The target is an HPt domain-containing protein from Paracoccaceae, and the sequence used may be just one domain of it. Its binding site is a largely helical surface that mixes hydrophobic side chains with many acidic ones.

Target sequence: MAQVSRLRCDEAMALDPARLVVLYAELGQDAAERVISAAMEDLAGHLNMLEDAATIGHRTRLRRTIAEICVLAEQVGLTSMVRVARHLAQCVEQDDPIAQSAVMARLGRIAERSLTEVWDLGDLSS

Starting nanobody (VHH): QVQLVESGGGLVQAGGSLRLSCAASGFTSRVWRMEWYRQAPGKEREGVAEIFNFGHGTRYADSVKGRFTISRDNAKNTVYLQMNSLKPEDTAVYYCNVAVFVRPFKKASYWGQGTQVTVSA

A model of the two together, with the target as the first chain:
Amino acid sequence: MAQVSRLRCDEAMALDPARLVVLYAELGQDAAERVISAAMEDLAGHLNMLEDAATIGHRTRLRRTIAEICVLAEQVGLTSMVRVARHLAQCVEQDDPIAQSAVMARLGRIAERSLTEVWDLGDLSS
Amino acid sequence: QVQLVESGGGLVQAGGSLRLSCAASGFTSRVWRMEWYRQAPGKEREGVAEIFNFGHGTRYADSVKGRFTISRDNAKNTVYLQMNSLKPEDTAVYYCNVAVFVRPFKKASYWGQGTQVTVSA
């Protein structure tokens, strides 16, 4: 247990644990873990695809990837990520590239926080 | 077993550059975070830079912003730290740490053995 000074995260906690409780209650532990784990891995992949779509300016792919991120984030209770992804979708529809860039940066920060919080909650439940 | 192999440390004059590598193996998760830390004699080990395998965000300690760049090669499970404009104050053992998603509510954290960076005046 070395004393370590980790870099600080600016974003607030965004996970709704009630959604995870429902998944565990309905599916049982093994199935819920598989569903949540698949969603987490898919979210990481879609966040990379989102960056790629934005870089090349492919609006149809951008819209679809944002929608997929919303679905995956809702599935596991990442409510702040859903909210920011919906805001990003609005920026894309309004063709507002300055707002799009700012909201996309925020989505990235919230995504990093949210995904690591899913694994960090184990410290509270042990 | 998970293994982290750091390389690229050495002795360099102030103003010089080094590139550290951290090659990771033995895990299959596609959700991970890699960090570089450093520890000077008599000091607490401190975070220097971090990168996730998604989202393309990076973070740096204030003391290294503009001089150090973290990057990744996901195909090789390798993370790099490009250190430019090195100062004697950067002298430390540099460690990589990886946090890997195992399952909901569970991560595994691994440390490399460290690589010495010495910056002479």

Residues are numbered sequentially along each chain, not by an antibody scheme. All structures, and every verdict on whether binding rose, fell or held steady, came from computation rather than measurement.

At the start, the binder's CDR2 placed Phe54 among the target's Ala44, Leu47, Ala111, Glu112 and Leu115, while CDR3 covered the stretch from Glu33 to Met40 and the area around Val118 and Trp119. The framework lay against the target's N-terminus. Each variant was made from the running best, initially this design, and compared with it.

The CDR3 pair A99Y/F105V was expected to hurt badly. Ala99 had rested against the target's Trp119, and Phe105 had covered Leu20, Val118, Leu121 and Gly122, with a backbone hydrogen bond to Val118. The variant could not be placed reliably on the target. Tyrosine may have crowded position 99, or valine may have left a hydrophobic patch unfilled.

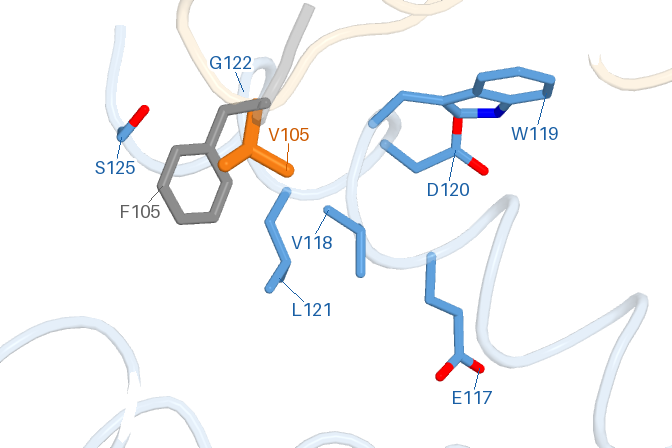
F105V laid onto the earlier design's pose near Val118, Leu121 and Gly122, with the old side chain gray, the new one orange and target residues blue. Here and below, any dashes link polar atoms that lie close in one sampled model; the description keeps to bonds found in a majority of the models.

For A99D/F101M, the predicted effect was positive. Asp99 kept alanine's contact with the target's Trp119. Met101 stayed on Ser37 and Met40, as phenylalanine had, but exchanged Trp119 for Glu41; its flexible chain may follow that helix more easily than a rigid ring. In CDR1, Ser29 and the Arg30 backbone gained hydrogen bonds to the target's Glu41, while the binder's Glu35 lost its salt bridge to Arg6. Neither substitution could be credited alone, and both entered the running best.

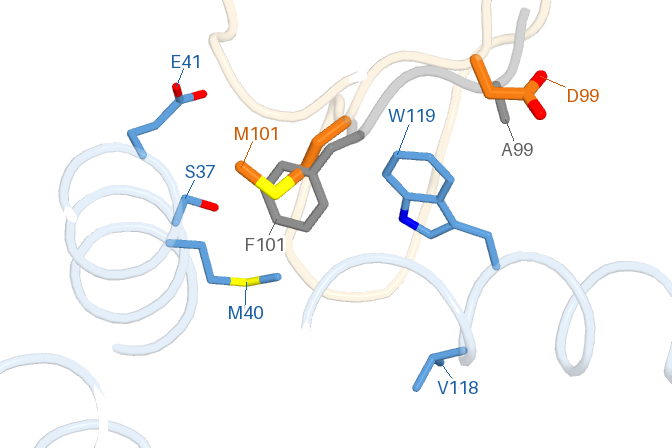
A99D/F101M with target Ser37, Met40, Glu41 and Trp119.

N53G/F54L, in CDR2, was expected to hurt. The backbone of Asn53 had hydrogen-bonded to the target's Asn48, which glycine only grazed. Leu54 retained most of the phenylalanine's hydrophobic neighbours but no longer reached Glu112, and the binder shifted. A looser backbone and a smaller anchor could both have contributed.

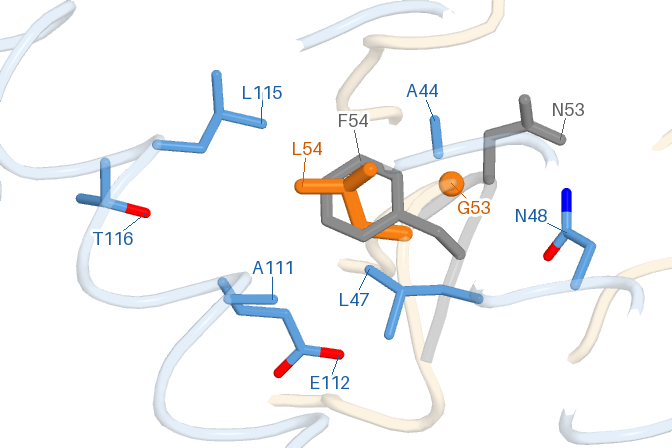
N53G/F54L with target Ala44, Leu47, Asn48, Glu112 and Leu115.

R30L/F52Y left predicted binding about the same. Leu30 gave up arginine's salt bridge to the target's Asp42 and its contact with Gly45, but preserved the backbone hydrogen bond to Glu41. Tyr52 lay on Glu112 and Thr116 just as phenylalanine had. Apparently the salt bridge was dispensable and the added hydroxyl offered little. The running best was unchanged.

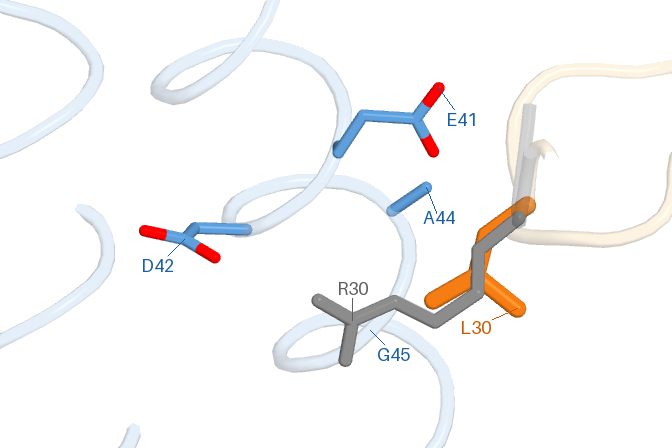
R30L with target Glu41, Asp42 and Gly45.

The predicted effect of S29W/F105W was negative. Trp29 made no lasting contact where serine had hydrogen-bonded to the target's Glu41, and the neighbouring backbone bond from Arg30 went too. Trp105 remained on Leu20 and Val118 but traded Leu15 for Met40. Since the larger ring still found hydrophobic partners, the loss of polar bonds from CDR1 was a plausible cause.

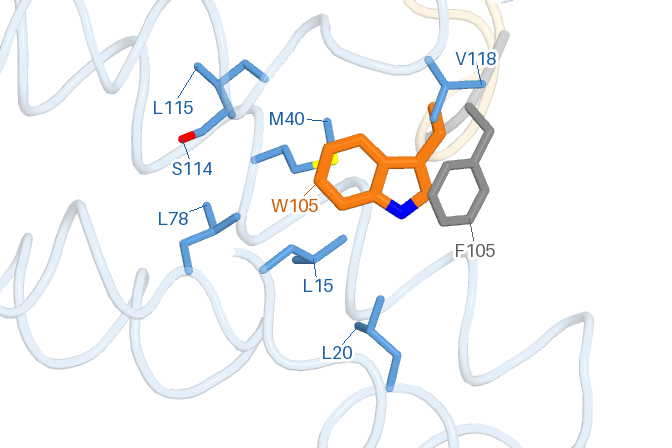
F105W with target Leu15, Leu20, Met40 and Val118.

F54A/K106R was expected to weaken binding. Ala54 still touched the target's Ala44 and Leu47 but fell short of Ala111, Glu112 and Leu115, so it could not span the two helices as the ring had. Arg106 merely brushed Trp119, as lysine had, along with Asp123. The binder moved, and its Asn53 lost the bond to Asn48. The emptied pocket seemed the likelier culprit.

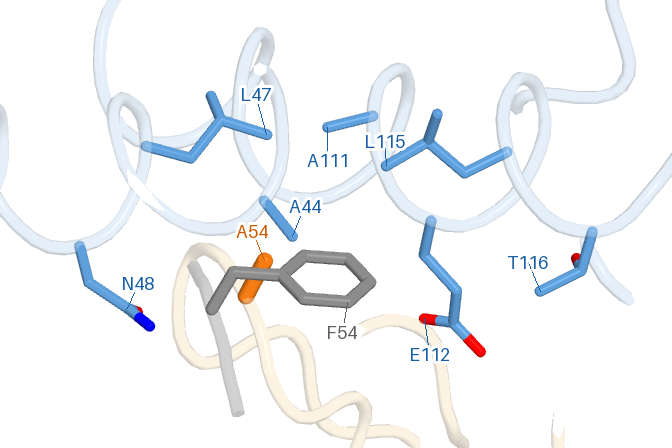
F54A with target Ala44, Leu47, Ala111, Glu112 and Leu115.

With S29I/M101L, the predicted effect was strongly negative, and no dependable complex emerged. Isoleucine lacks the hydroxyl that Ser29 had offered the target's Glu41. Leucine is shorter than methionine and branched, so it may have fitted poorly along Ser37, Met40 and Glu41. Both substitutions thus fell on residues that met the same glutamate.

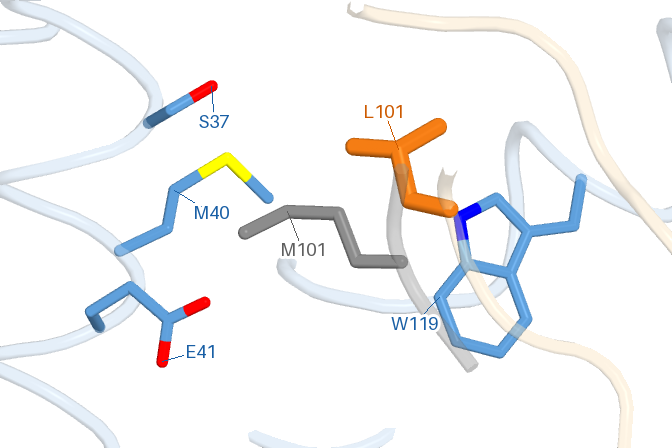
M101L laid onto the earlier design's pose near target Ser37, Met40 and Glu41.

F54L/G55Q was expected to hurt. This time Leu54 held only the target's Ala44 and Leu115. Gln55 settled against Gly108, whereas glycine had just skimmed Glu51, but the binder lost the hydrogen bonds from Asn53 to Asn48 and from His56 to Glu51. The new contact apparently could not make up for a less well seated CDR2.

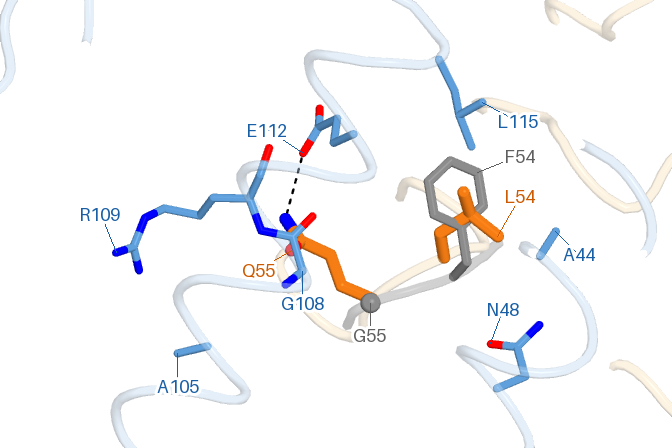
F54L/G55Q with target Ala44, Gly108 and Leu115.

R30N/K106Q made no real difference to the prediction and was not kept. Like leucine before it, Asn30 preserved the backbone bond to the target's Glu41 while dropping the Asp42 salt bridge. Gln106 stayed at the fringe of Trp119, as lysine had. Even on this acidic target, neither positive charge appeared necessary.

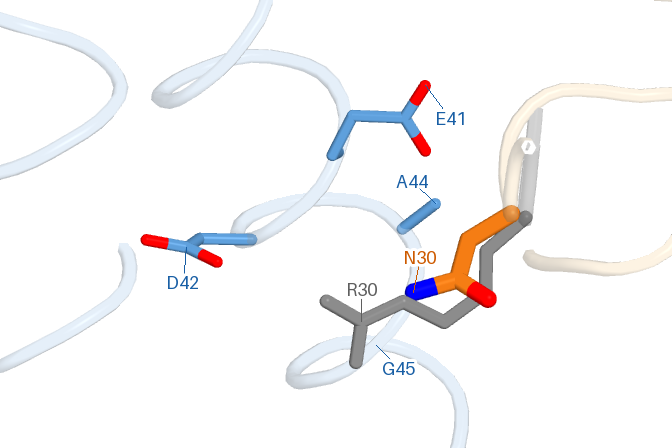
R30N with target Glu41, Asp42 and Gly45.

E50Q/F52E was expected to help. Position 50 had no stable target contact before or after. Glu52 stayed against the target's Glu112, let go of Thr116 and came near Glu117, an unfavourable pairing of charges, so the local contacts did not explain the gain. The binder did resettle, however: Arg30 reached the target's Ala44, Val31 left Met40 and Glu41 for Leu115, and Arg33 met Thr116, while Asn53 released Asn48. The benefit may have come from this new seating. Both substitutions were carried forward in the running best.

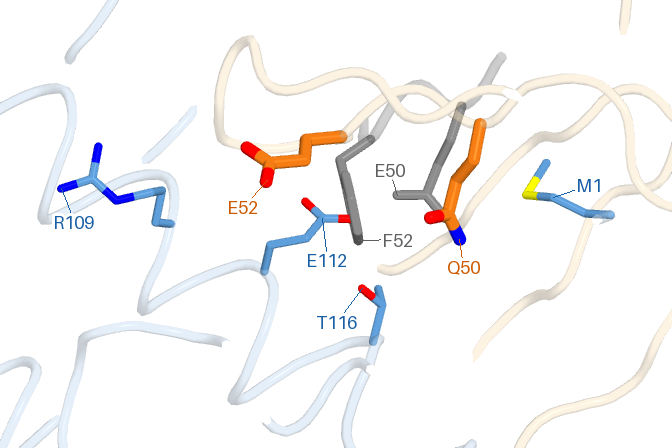
E50Q/F52E with target Arg109, Glu112 and Thr116.

F54Y/K107L had a large negative predicted effect, leaving no trustworthy binding pose. Phe54 had filled its pocket and made a backbone hydrogen bond to the target's Glu112, and Lys107 had lain against Trp119. A tyrosine hydroxyl may be hard to accommodate in that mostly nonpolar pocket. Leucine, meanwhile, removed a long, positively charged side chain of a kind that often pairs well with tryptophan.

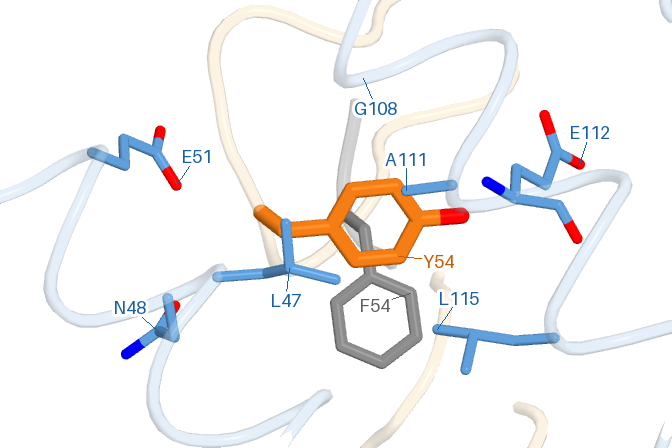
F54Y with target Leu47, Ala111, Glu112 and Leu115.

D99L/K106R was expected to hurt severely. Leu99 lost the contact that aspartate had made with the target's Trp119, and Arg106 only skimmed Trp119 and Glu33. As the binder shifted, its Val31 and Arg33 also came off Trp119, while Phe105 picked up the target's Glu33 and Ile36. Adding hydrophobicity beside the tryptophan had not improved packing, perhaps because position 99 has little room.

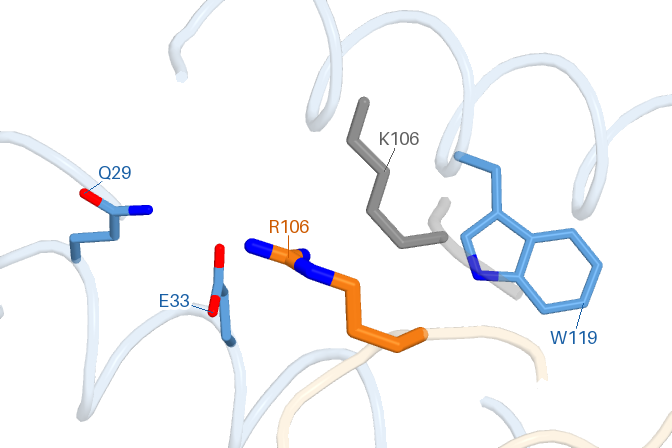
K106R with target Gln29, Glu33 and Trp119.

For G47R/K106R, the predicted effect was negative. Framework position 47 had no persistent target contact as either glycine or arginine, and position 106 remained marginal to Trp119. Nevertheless the pose moved, returning the binder's Val31 to Met40 and Glu41 and breaking the salt bridge between its Arg33 and the target's Asp120. Any effect of the substitutions was probably indirect.

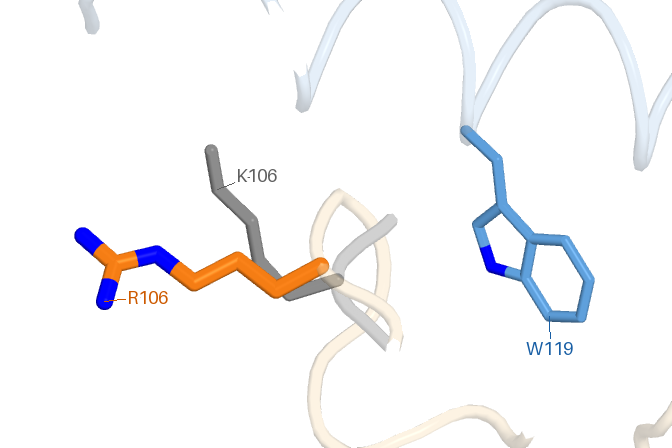
K106R with target Trp119.

E52F/D99N was expected to hurt. The restored Phe52 touched the target's Glu112 without the charge conflict with Glu117, and Asn99 still met Trp119. Yet the binder slid toward its earlier seating: Asn53 switched its backbone bond from Glu112 back to Asn48, and Arg33 left Thr116. One or both acidic side chains may have helped set the favoured pose, though this pair could not tell them apart.

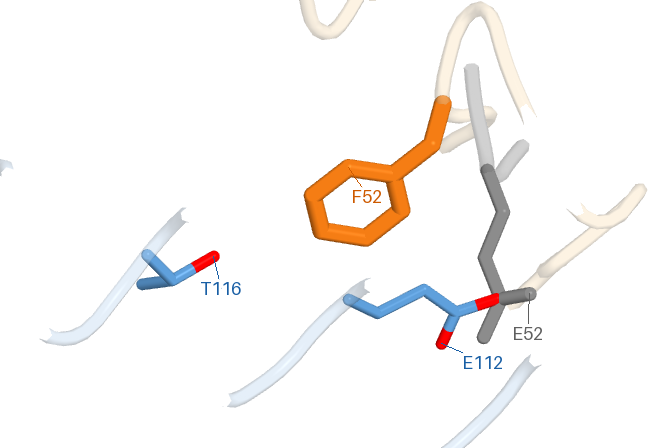
E52F near target Glu112 and Thr116, with the old binder laid onto the new pose.

The predicted effect of E46V/K107H was sharply negative. Val46 touched the target's Ser5, where glutamate had made no regular contact, and the nearby framework re-engaged the N-terminus. His107 lay on Trp119 as lysine had, but the binder's Arg33 lost both Thr116 and Asp120. The framework contacts seemed a poor exchange, although these changes did not clearly account for so large a drop.

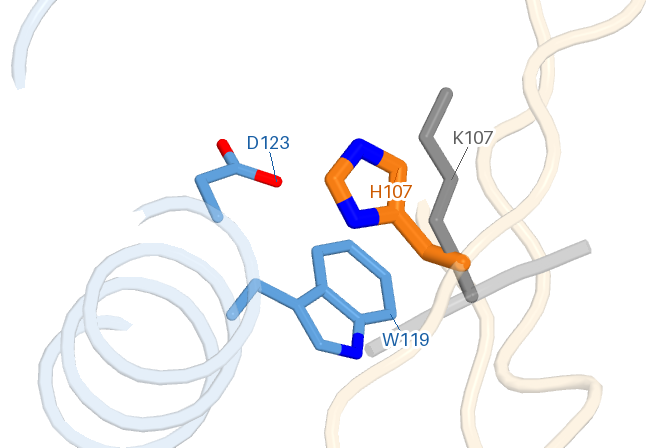
K107H with target Trp119 and Asp123.

G55P/F105L was expected to reduce binding. Pro55 packed against the target's Leu47 and Gly108, more contact than glycine had managed, though proline also constrains the backbone. Leu105 kept only Val118 from a patch that had included Leu15, Leu20 and Met40, and the binder's Arg33 again lost Asp120. As with valine earlier, a smaller aliphatic side chain may have been unable to replace the ring.

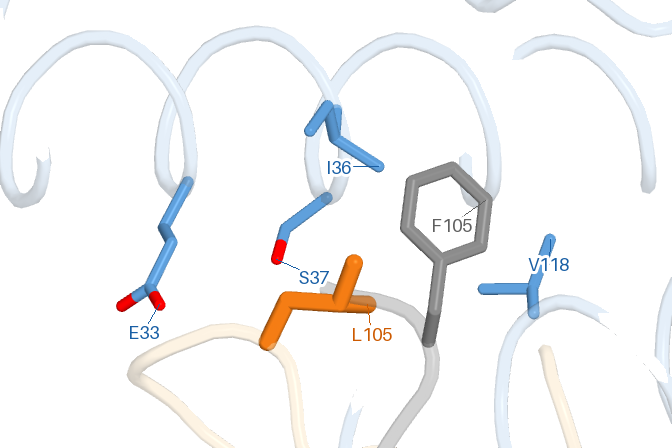
F105L near target Ile36 and Val118, with the old binder laid onto the new pose.

M101I/R103H was expected to hurt greatly, and the model found no convincing placement. Met101 had run along the target's Ser37, Met40 and Glu41, and Arg103 had formed a salt bridge with Glu33. Isoleucine is bulky close to the backbone, while histidine is shorter than arginine and mostly uncharged, so either could have loosened CDR3's hold on that helix.

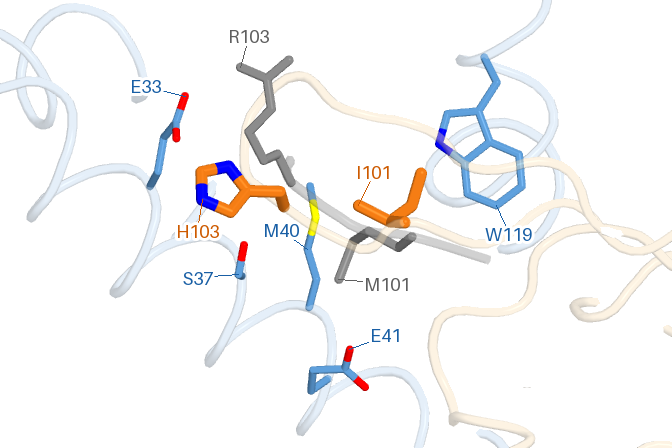
M101I/R103H laid onto the earlier design's pose near target Glu33, Ser37, Met40 and Glu41.

V31P/M101L also had a strongly negative predicted effect, with no reliable pose. Val31 had packed against the target's Leu115 and Trp119, and proline may have distorted CDR1 there. Leucine again displaced methionine from Ser37, Met40 and Glu41. Every variant with a branched aliphatic residue at 101 fared very poorly, though each carried a second substitution.

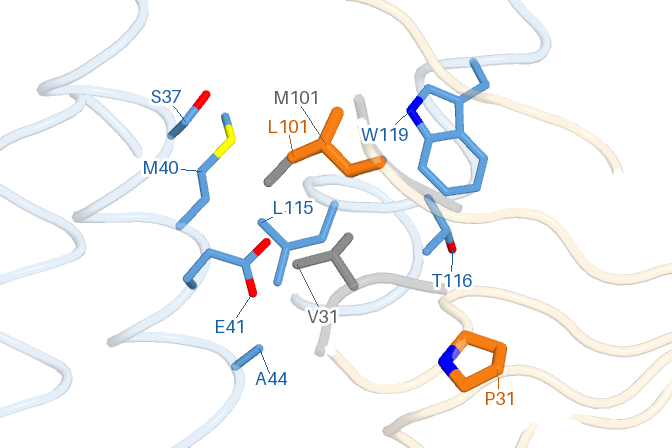
V31P/M101L laid onto the earlier design's pose near target Met40, Glu41, Leu115 and Trp119.

The best design overall was E50Q/F52E/A99D/F101M. It was predicted to bind far better than the start, with a confidently modelled interface.

Final sequence: QVQLVESGGGLVQAGGSLRLSCAASGFTSRVWRMEWYRQAPGKEREGVAQIENFGHGTRYADSVKGRFTISRDNAKNTVYLQMNSLKPEDTAVYYCNVDVMVRPFKKASYWGQGTQVTVSA

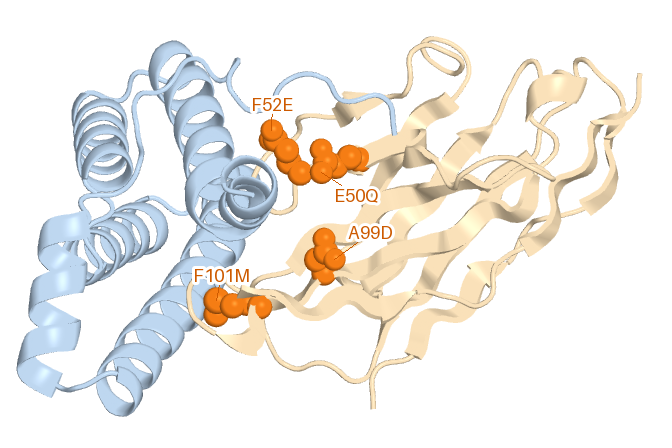
The whole final complex, with the target pale blue, the binder pale orange and side chains that differ from the start as orange spheres.

Taken together, the predictions favoured two phenylalanine anchors on the binder: Phe54 between the target's Ala44, Leu47, Ala111 and Leu115, and Phe105 on Leu15, Leu20, Met40 and Val118. Between them, they favoured flexible Met101 along the Ser37 to Glu41 stretch, and compact Asp99 joining Val31, Arg33 and Lys107 around the target's Trp119. At the acidic rim, the best design used Ser29 and the backbone of residue 30 to bond to Glu41, His56 to meet Glu51, and arginines 33, 59 and 103 to pair with Asp120, Glu117 and Glu33 respectively. Gln50 with Glu52 was preferred, apparently for the pose the pair allowed, while position 30 tolerated different side chains and 106 accepted glutamine.

The predictions argued against resizing either anchor, placing bulky hydrophobic residues at 29 or 99, using leucine or isoleucine at 101, replacing Gly55 or Lys107, and trading loop contacts for framework contacts with the N-terminus. Because substitutions always came in pairs, these preferences are inferences, firmest where a pattern recurred.